A nanobody against a bacterial nuclear transport factor 2 family protein

A tryptophan near the C-terminus was the landmark of the site on this target, a bacterial protein of the nuclear transport factor 2 family. It sat in a strand, among nonpolar side chains bordered by charged ones. Every structure and binding outcome described here was computed, and none was measured.

Target sequence: MPDTTNTKSDLEILTQLNADFLASVQNGDVRRFEQILAEDFMASLPDFLLRDKKQFLDMMAAPRPFGELKADDVRIRLLGDFAIIHAHMTFRTADGVRRQGRYTDDWQRRDGKWLCVAANTFWEP

Starting nanobody: QVQLVESGGGLVQAGGSLRLSCAASRRIDSLSLMAWFRQAPGKEREFVAKIITNTGSTTYGDSVKGRFTISRDKGKNTVYLQMDSLKPEDTAVYYCAADYWFLPETGPALYGYWGQGTQVTVSS

Folding the sequences together gives this model.
Amino acid sequence: MPDTTNTKSDLEILTQLNADFLASVQNGDVRRFEQILAEDFMASLPDFLLRDKKQFLDMMAAPRPFGELKADDVRIRLLGDFAIIHAHMTFRTADGVRRQGRYTDDWQRRDGKWLCVAANTFWEP
Amino acid sequence: QVQLVESGGGLVQAGGSLRLSCAASRRIDSLSLMAWFRQAPGKEREFVAKIITNTGSTTYGDSVKGRFTISRDKGKNTVYLQMDSLKPEDTAVYYCAADYWFLPETGPALYGYWGQGTQVTVSS
């Protein structure tokens, strides 16, 4: 069976980056976000604010009113030096309500390194 | 980290008015929500009002609806609570709260940042 090491390596890298992104949201890991977000990163969020990297990191440093953040139905689409990660997510709010949502994160290979350039997230009101 | 500082509390006669201010250490247009809560002696912390910082949309607790108005001044990083037609039952420590997360619930567990509070006392 042919092994396309470059494609397999990219999928393996992006799979780990998706896991790191979720863990970083769950744990407020600003240092990890500084490493994996592009300097021109922007996020669209359900509060109708478009956040640049600095504003997103401020948000990630804040206490989170939720836990048990999980992703499933993960699909990674490799488009050359660009990639899109689609996923379903679930979490539990601090007052015990289970919520769900979906996200799409855009990644770009820059200087041999995959960086997140955009995130778009929707969750149940 | 967001710091919130309340001011404007004090002693006021029933039927009077008072305006509380909450100064935020960051621009309020980067926060999703700002809110006021209050806690009277022997009672649970009660939701008073919230404002969605981006849209200016407001929600009020039933006990204050029609008497209190939450507003904002993005240029001063400040949220206000105008309290009119005050009653002795409004006596409480008033807390400013803020959060980056856009969740629809009103409970205090859903807010990540809190001020230290300002006392409002309404005398008969």

Numbering ran sequentially along each chain, without an antibody scheme. At the start, the binder's CDR3 lay across the target's M59 to F66 stretch and reached F91, T93 and the tryptophan, W123. CDR1 made polar contacts with target D47, R51 and D58, while CDR2 met F48 and L49.

The F102→Y variant, in CDR3, looked like a wash in the predictions. Tyrosine kept the packing on target D47 and the backbone hydrogen bond to W123, though it left P46. The added hydroxyl found no partner, and the starting design stayed in place.

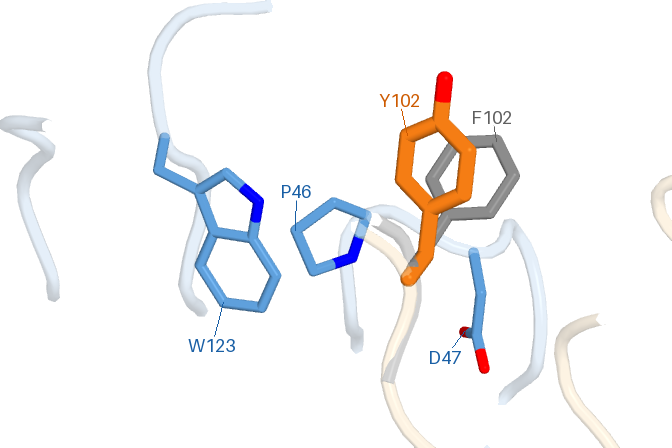
Binder F102→Y near target P46, D47 and W123, with the old side chain gray, the new one orange and target residues blue. Throughout, dashed lines are the polar contacts of just the one model drawn; the text goes by what most predictions agree on, which may be fewer bonds.

Against the target, P104→T was predicted to perform on par with the starting design. The CDR3 proline had rested on target P125, whereas threonine made no lasting contact. That proline contact seemed dispensable, and the substitution was set aside.

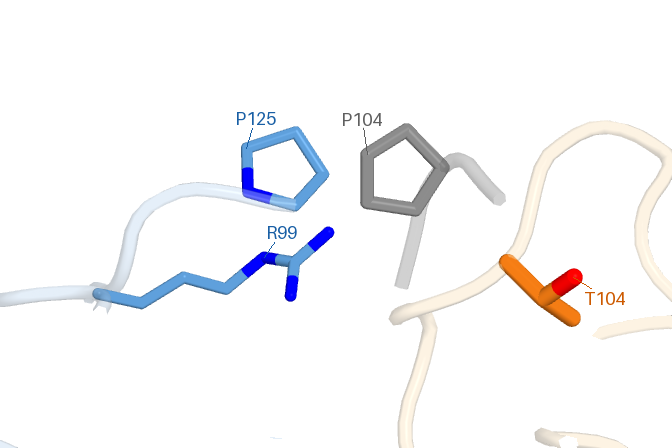
Binder P104→T near target R99 and P125.

Carrying Y100→V/L103→W in CDR3, the nanobody was modelled as binding much as before. Valine kept target M59 but gave up the tyrosine's contacts with D58 and A62. Tryptophan retained F91, T93 and W123 and traded P65 for F66 and R99, while binder E105 lost its salt bridge to R99. Gains and losses may have cancelled, and neither substitution was kept.

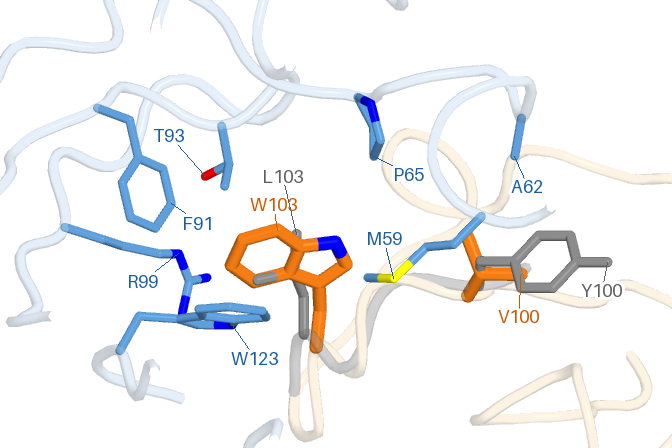
Binder Y100→V/L103→W near target M59, A62, P65, F91, T93 and W123.

Y100→N/F102→I left the predicted hold on the target far looser. The two rings had covered target D58, M59 and A62, and P46 and D47, respectively. Without them the model could not place the nanobody reliably, so there were no new contacts to read. Losing both aromatic surfaces was a plausible cause, and the pair was dropped.

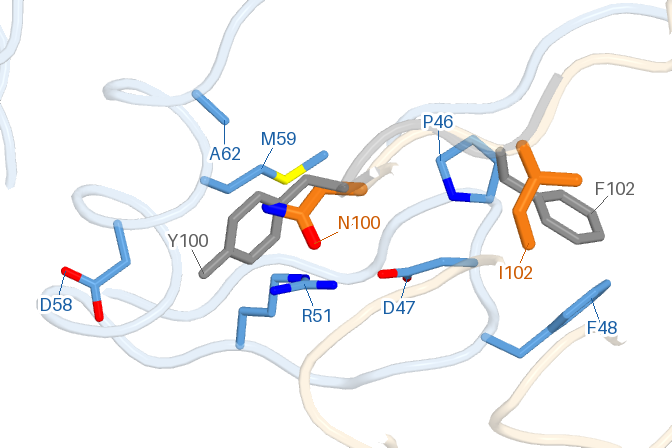
Binder Y100→N/F102→I with target P46, D47, D58, M59 and A62.

With D29→E in CDR1, the variant was expected to match the starting design. Both acids only grazed target L49, so the extra methylene had little to act on. Aspartate stayed.

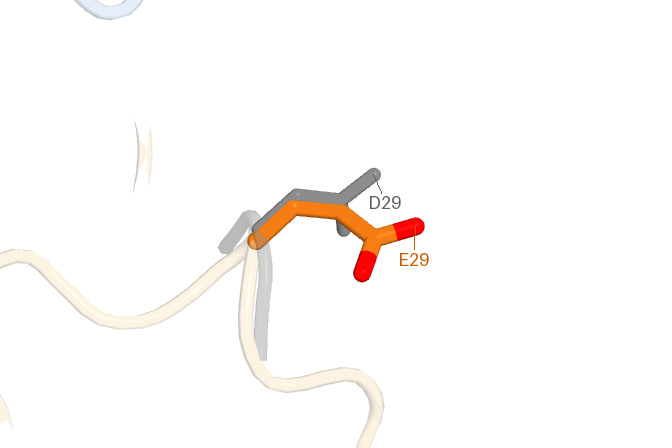
Binder D29→E, with no target residue close enough to be drawn.

Swapping in N54→Y made the nanobody a stronger predicted binder. In CDR2, asparagine had hydrogen-bonded to the backbone of target F48 and leaned on L49. Tyrosine gave up that bond and packed against both residues, and binder F102 lost its backbone bond to W123. A ring apparently suited this nonpolar pair well enough to outweigh those losses, and the variant became the best design so far.

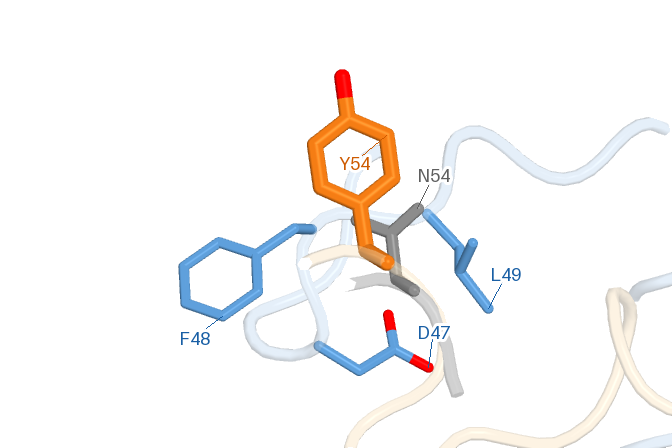
Binder N54→Y near target D47, F48 and L49.

Added to that design, L103→F/L110→F looked like an improvement in the models. At CDR3 position 103, leucine had by then been touching target F91 and T93, and phenylalanine extended this to P65, F66, R99 and W123. At 110, contact shifted from A94 and D95 to P65, T93 and D95. The broader rings probably filled this largely nonpolar surface more completely, though the variant could not separate their shares. Both were carried forward.

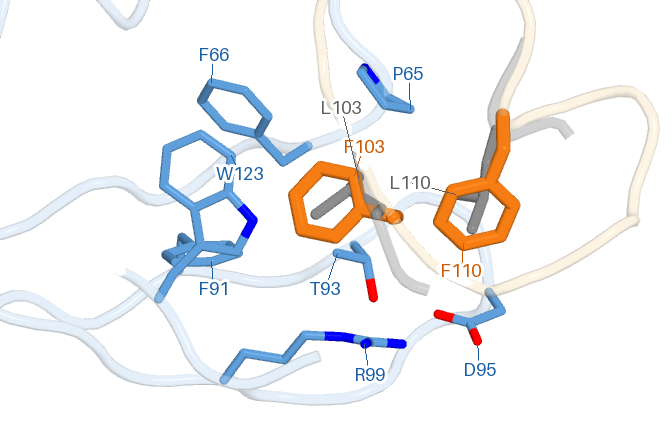
Binder L103→F/L110→F near target P65, F66, F91, T93, D95 and W123.

Against the target, Y54→W/W101→Y was predicted to perform far worse than the best design so far. W54 kept target L49 but lost F48. In CDR3, W101 had nestled among V25, M59, M60, R64, P65 and F66, with a hydrogen bond to the P63 backbone. Tyrosine lost V25 and M60 and bonded to R64 instead. The smaller ring may have underfilled that pocket, but either substitution could have contributed, and both were discarded.

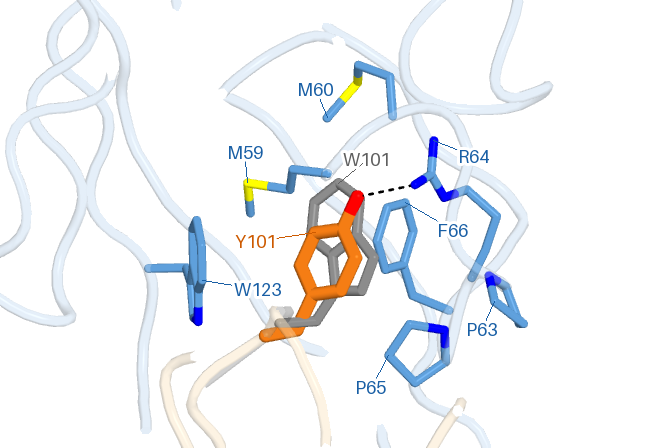
Binder W101→Y near target M59, M60, P63, R64, P65 and F66.

Carrying F110→D, the nanobody was probably a weaker binder than the best design so far, by prediction. The ring's packing on target P65, T93 and D95 vanished, and aspartate made no persistent contact in its place. A short acid presumably offered little to the proline and was unwelcome near D95. Phenylalanine stayed.

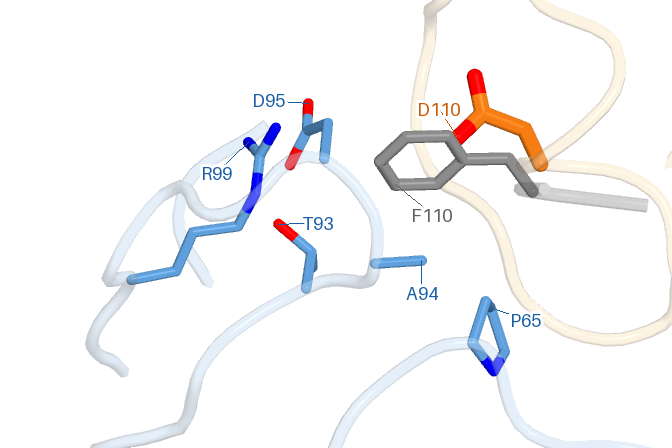
Binder F110→D near target P65, T93 and D95.

D99→Q/F110→R left the computed grip looser than that of the best design so far. At CDR3 position 99, both side chains merely brushed the target around P63. R110 formed a salt bridge with target D95, but it lost the ring's packing and brought a positive charge close to target R99. The salt bridge apparently did not repay those costs, although the glutamine's part was unresolved. Neither was kept.

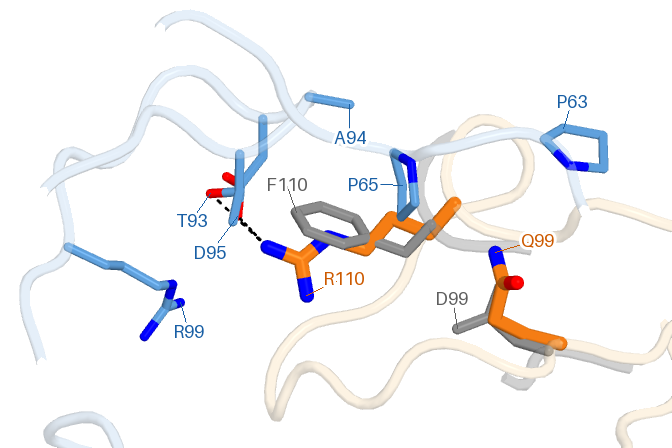
Binder D99→Q/F110→R near target P63, P65, T93, D95 and R99.

With D99→A/P104→R, the variant was expected to outperform the best design so far. Alanine lost the aspartate's faint contact with target P63, and arginine packed on P125 as proline had. Binder F102 and F103 now reached P125 too, while F102 left P46 and F48 and binder S32 lost a hydrogen bond to R51. These contacts did not clearly explain the gain or assign it to either substitution. The pair was carried forward.

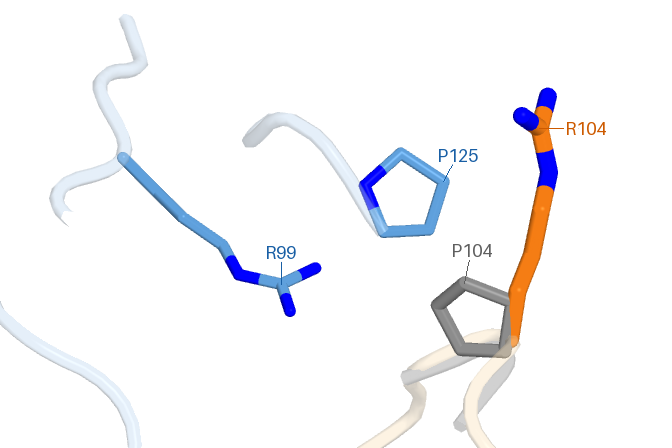
Binder P104→R near target R99 and P125.

Swapping in S30→V gave an equally good predicted binder. This CDR1 residue hydrogen-bonded to target R51 through its backbone, which valine did just as serine had. The side chain seemed to matter little, and serine was retained.

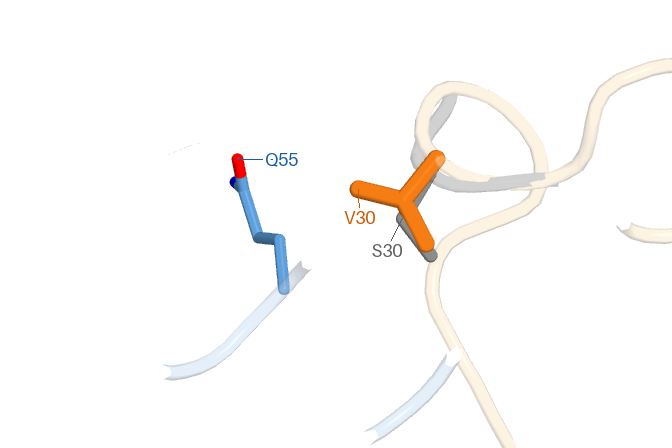
Binder S30→V near target Q55.

The Y113→L variant looked like neither a gain nor a loss in the models. The CDR3 tyrosine had lain against target A62 and P63, while leucine only skimmed P63. That packing appeared to contribute little, and the best design so far was unchanged.

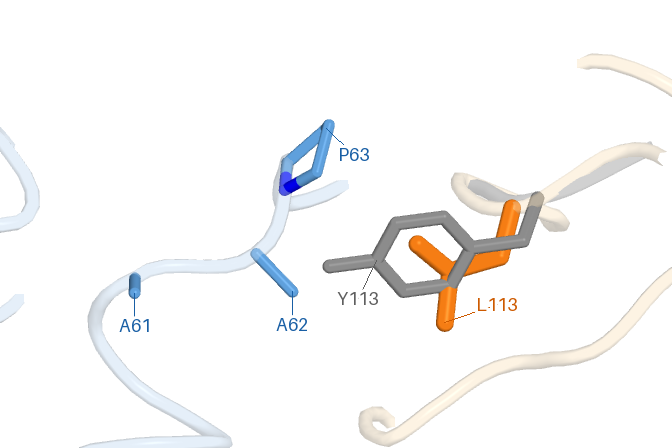
Binder Y113→L near target A61, A62 and P63.

Against the target, Y54→G/R104→G was predicted to perform worse than the best design so far. Packing on target F48 and L49 at position 54, and on P125 at 104, dwindled to glancing contact. Binder T53 also lost L49. Missing side chains and more flexible loops could both have mattered, and the pair was dropped.

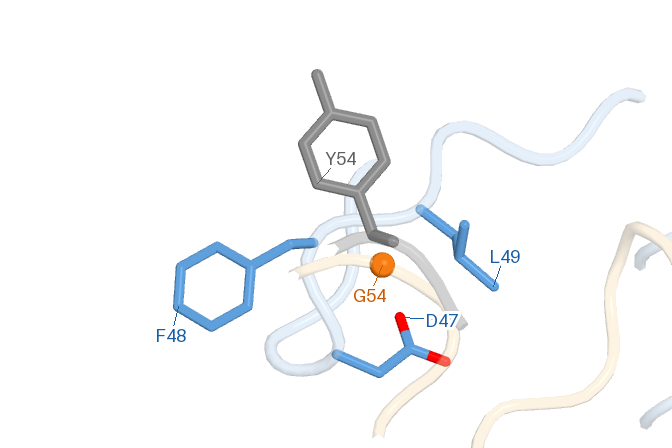
Binder Y54→G near target D47, F48 and L49.

Carrying F110→L, the nanobody was modelled as a weaker binder than the best design so far. Leucine held target T93 and D95 but no longer reached P65, and binder F103 lost P65 and F66. This lone reversion showed that F110 mattered in this background, perhaps partly by supporting the ring at 103. Phenylalanine stayed.

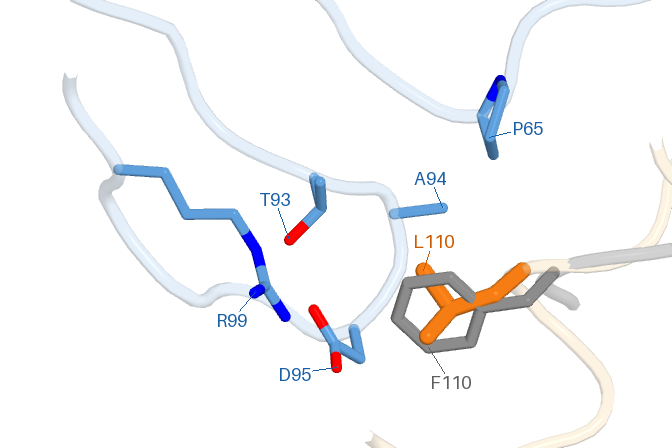
Binder F110→L near target P65, T93 and D95.

F102→Y, now made in the best design so far, left the predicted hold as it was. Tyrosine kept target D47, P125 and the backbone bond to W123, and added P46. As before, the two rings seemed interchangeable, and the substitution was not adopted.

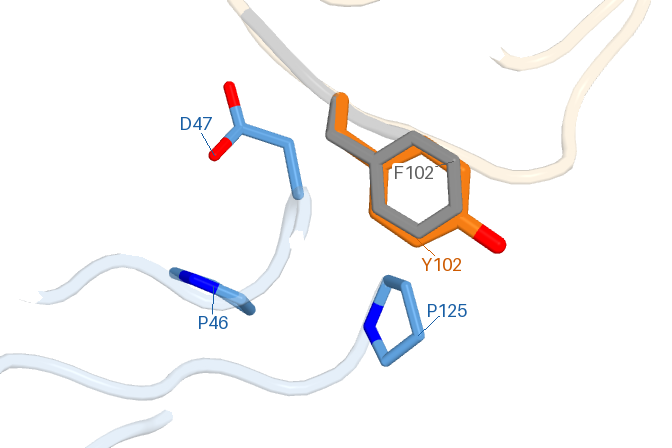
Binder F102→Y near target P46, D47 and P125.

The best design overall carried N54→Y/D99→A/L103→F/P104→R/L110→F. It was predicted to bind far better than the start, with a confidently modelled interface.

Final nanobody: QVQLVESGGGLVQAGGSLRLSCAASRRIDSLSLMAWFRQAPGKEREFVAKIITYTGSTTYGDSVKGRFTISRDKGKNTVYLQMDSLKPEDTAVYYCAAAYWFFRETGPAFYGYWGQGTQVTVSS

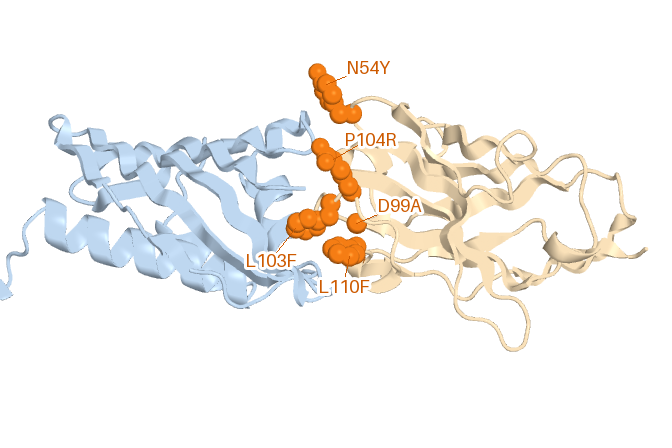
The final complex, with the target pale blue, the binder pale orange and side chains that differ from the start as orange spheres.

The predictions favored aromatic side chains over this target's nonpolar patches. Binder W101 filled the pocket around target M59, M60 and F66, and F103 spanned P65, F66, F91 and W123. The clearest single-position preferences were tyrosine at 54, against target F48 and L49, and phenylalanine at 110, against P65, T93 and D95. Position 102 accepted either phenylalanine or tyrosine. Around this core, binder R26 and E105 formed salt bridges with target D58 and R99, though neither was varied. A99 and R104 were favored as a pair, while positions 29, 30 and 113 tolerated the substitutions tried.

The predictions argued against a charged residue or leucine at 110 and against removing the rings at 100 and 102 together. They also disfavored pairing W54 with Y101, and stripping both 54 and 104 to glycine.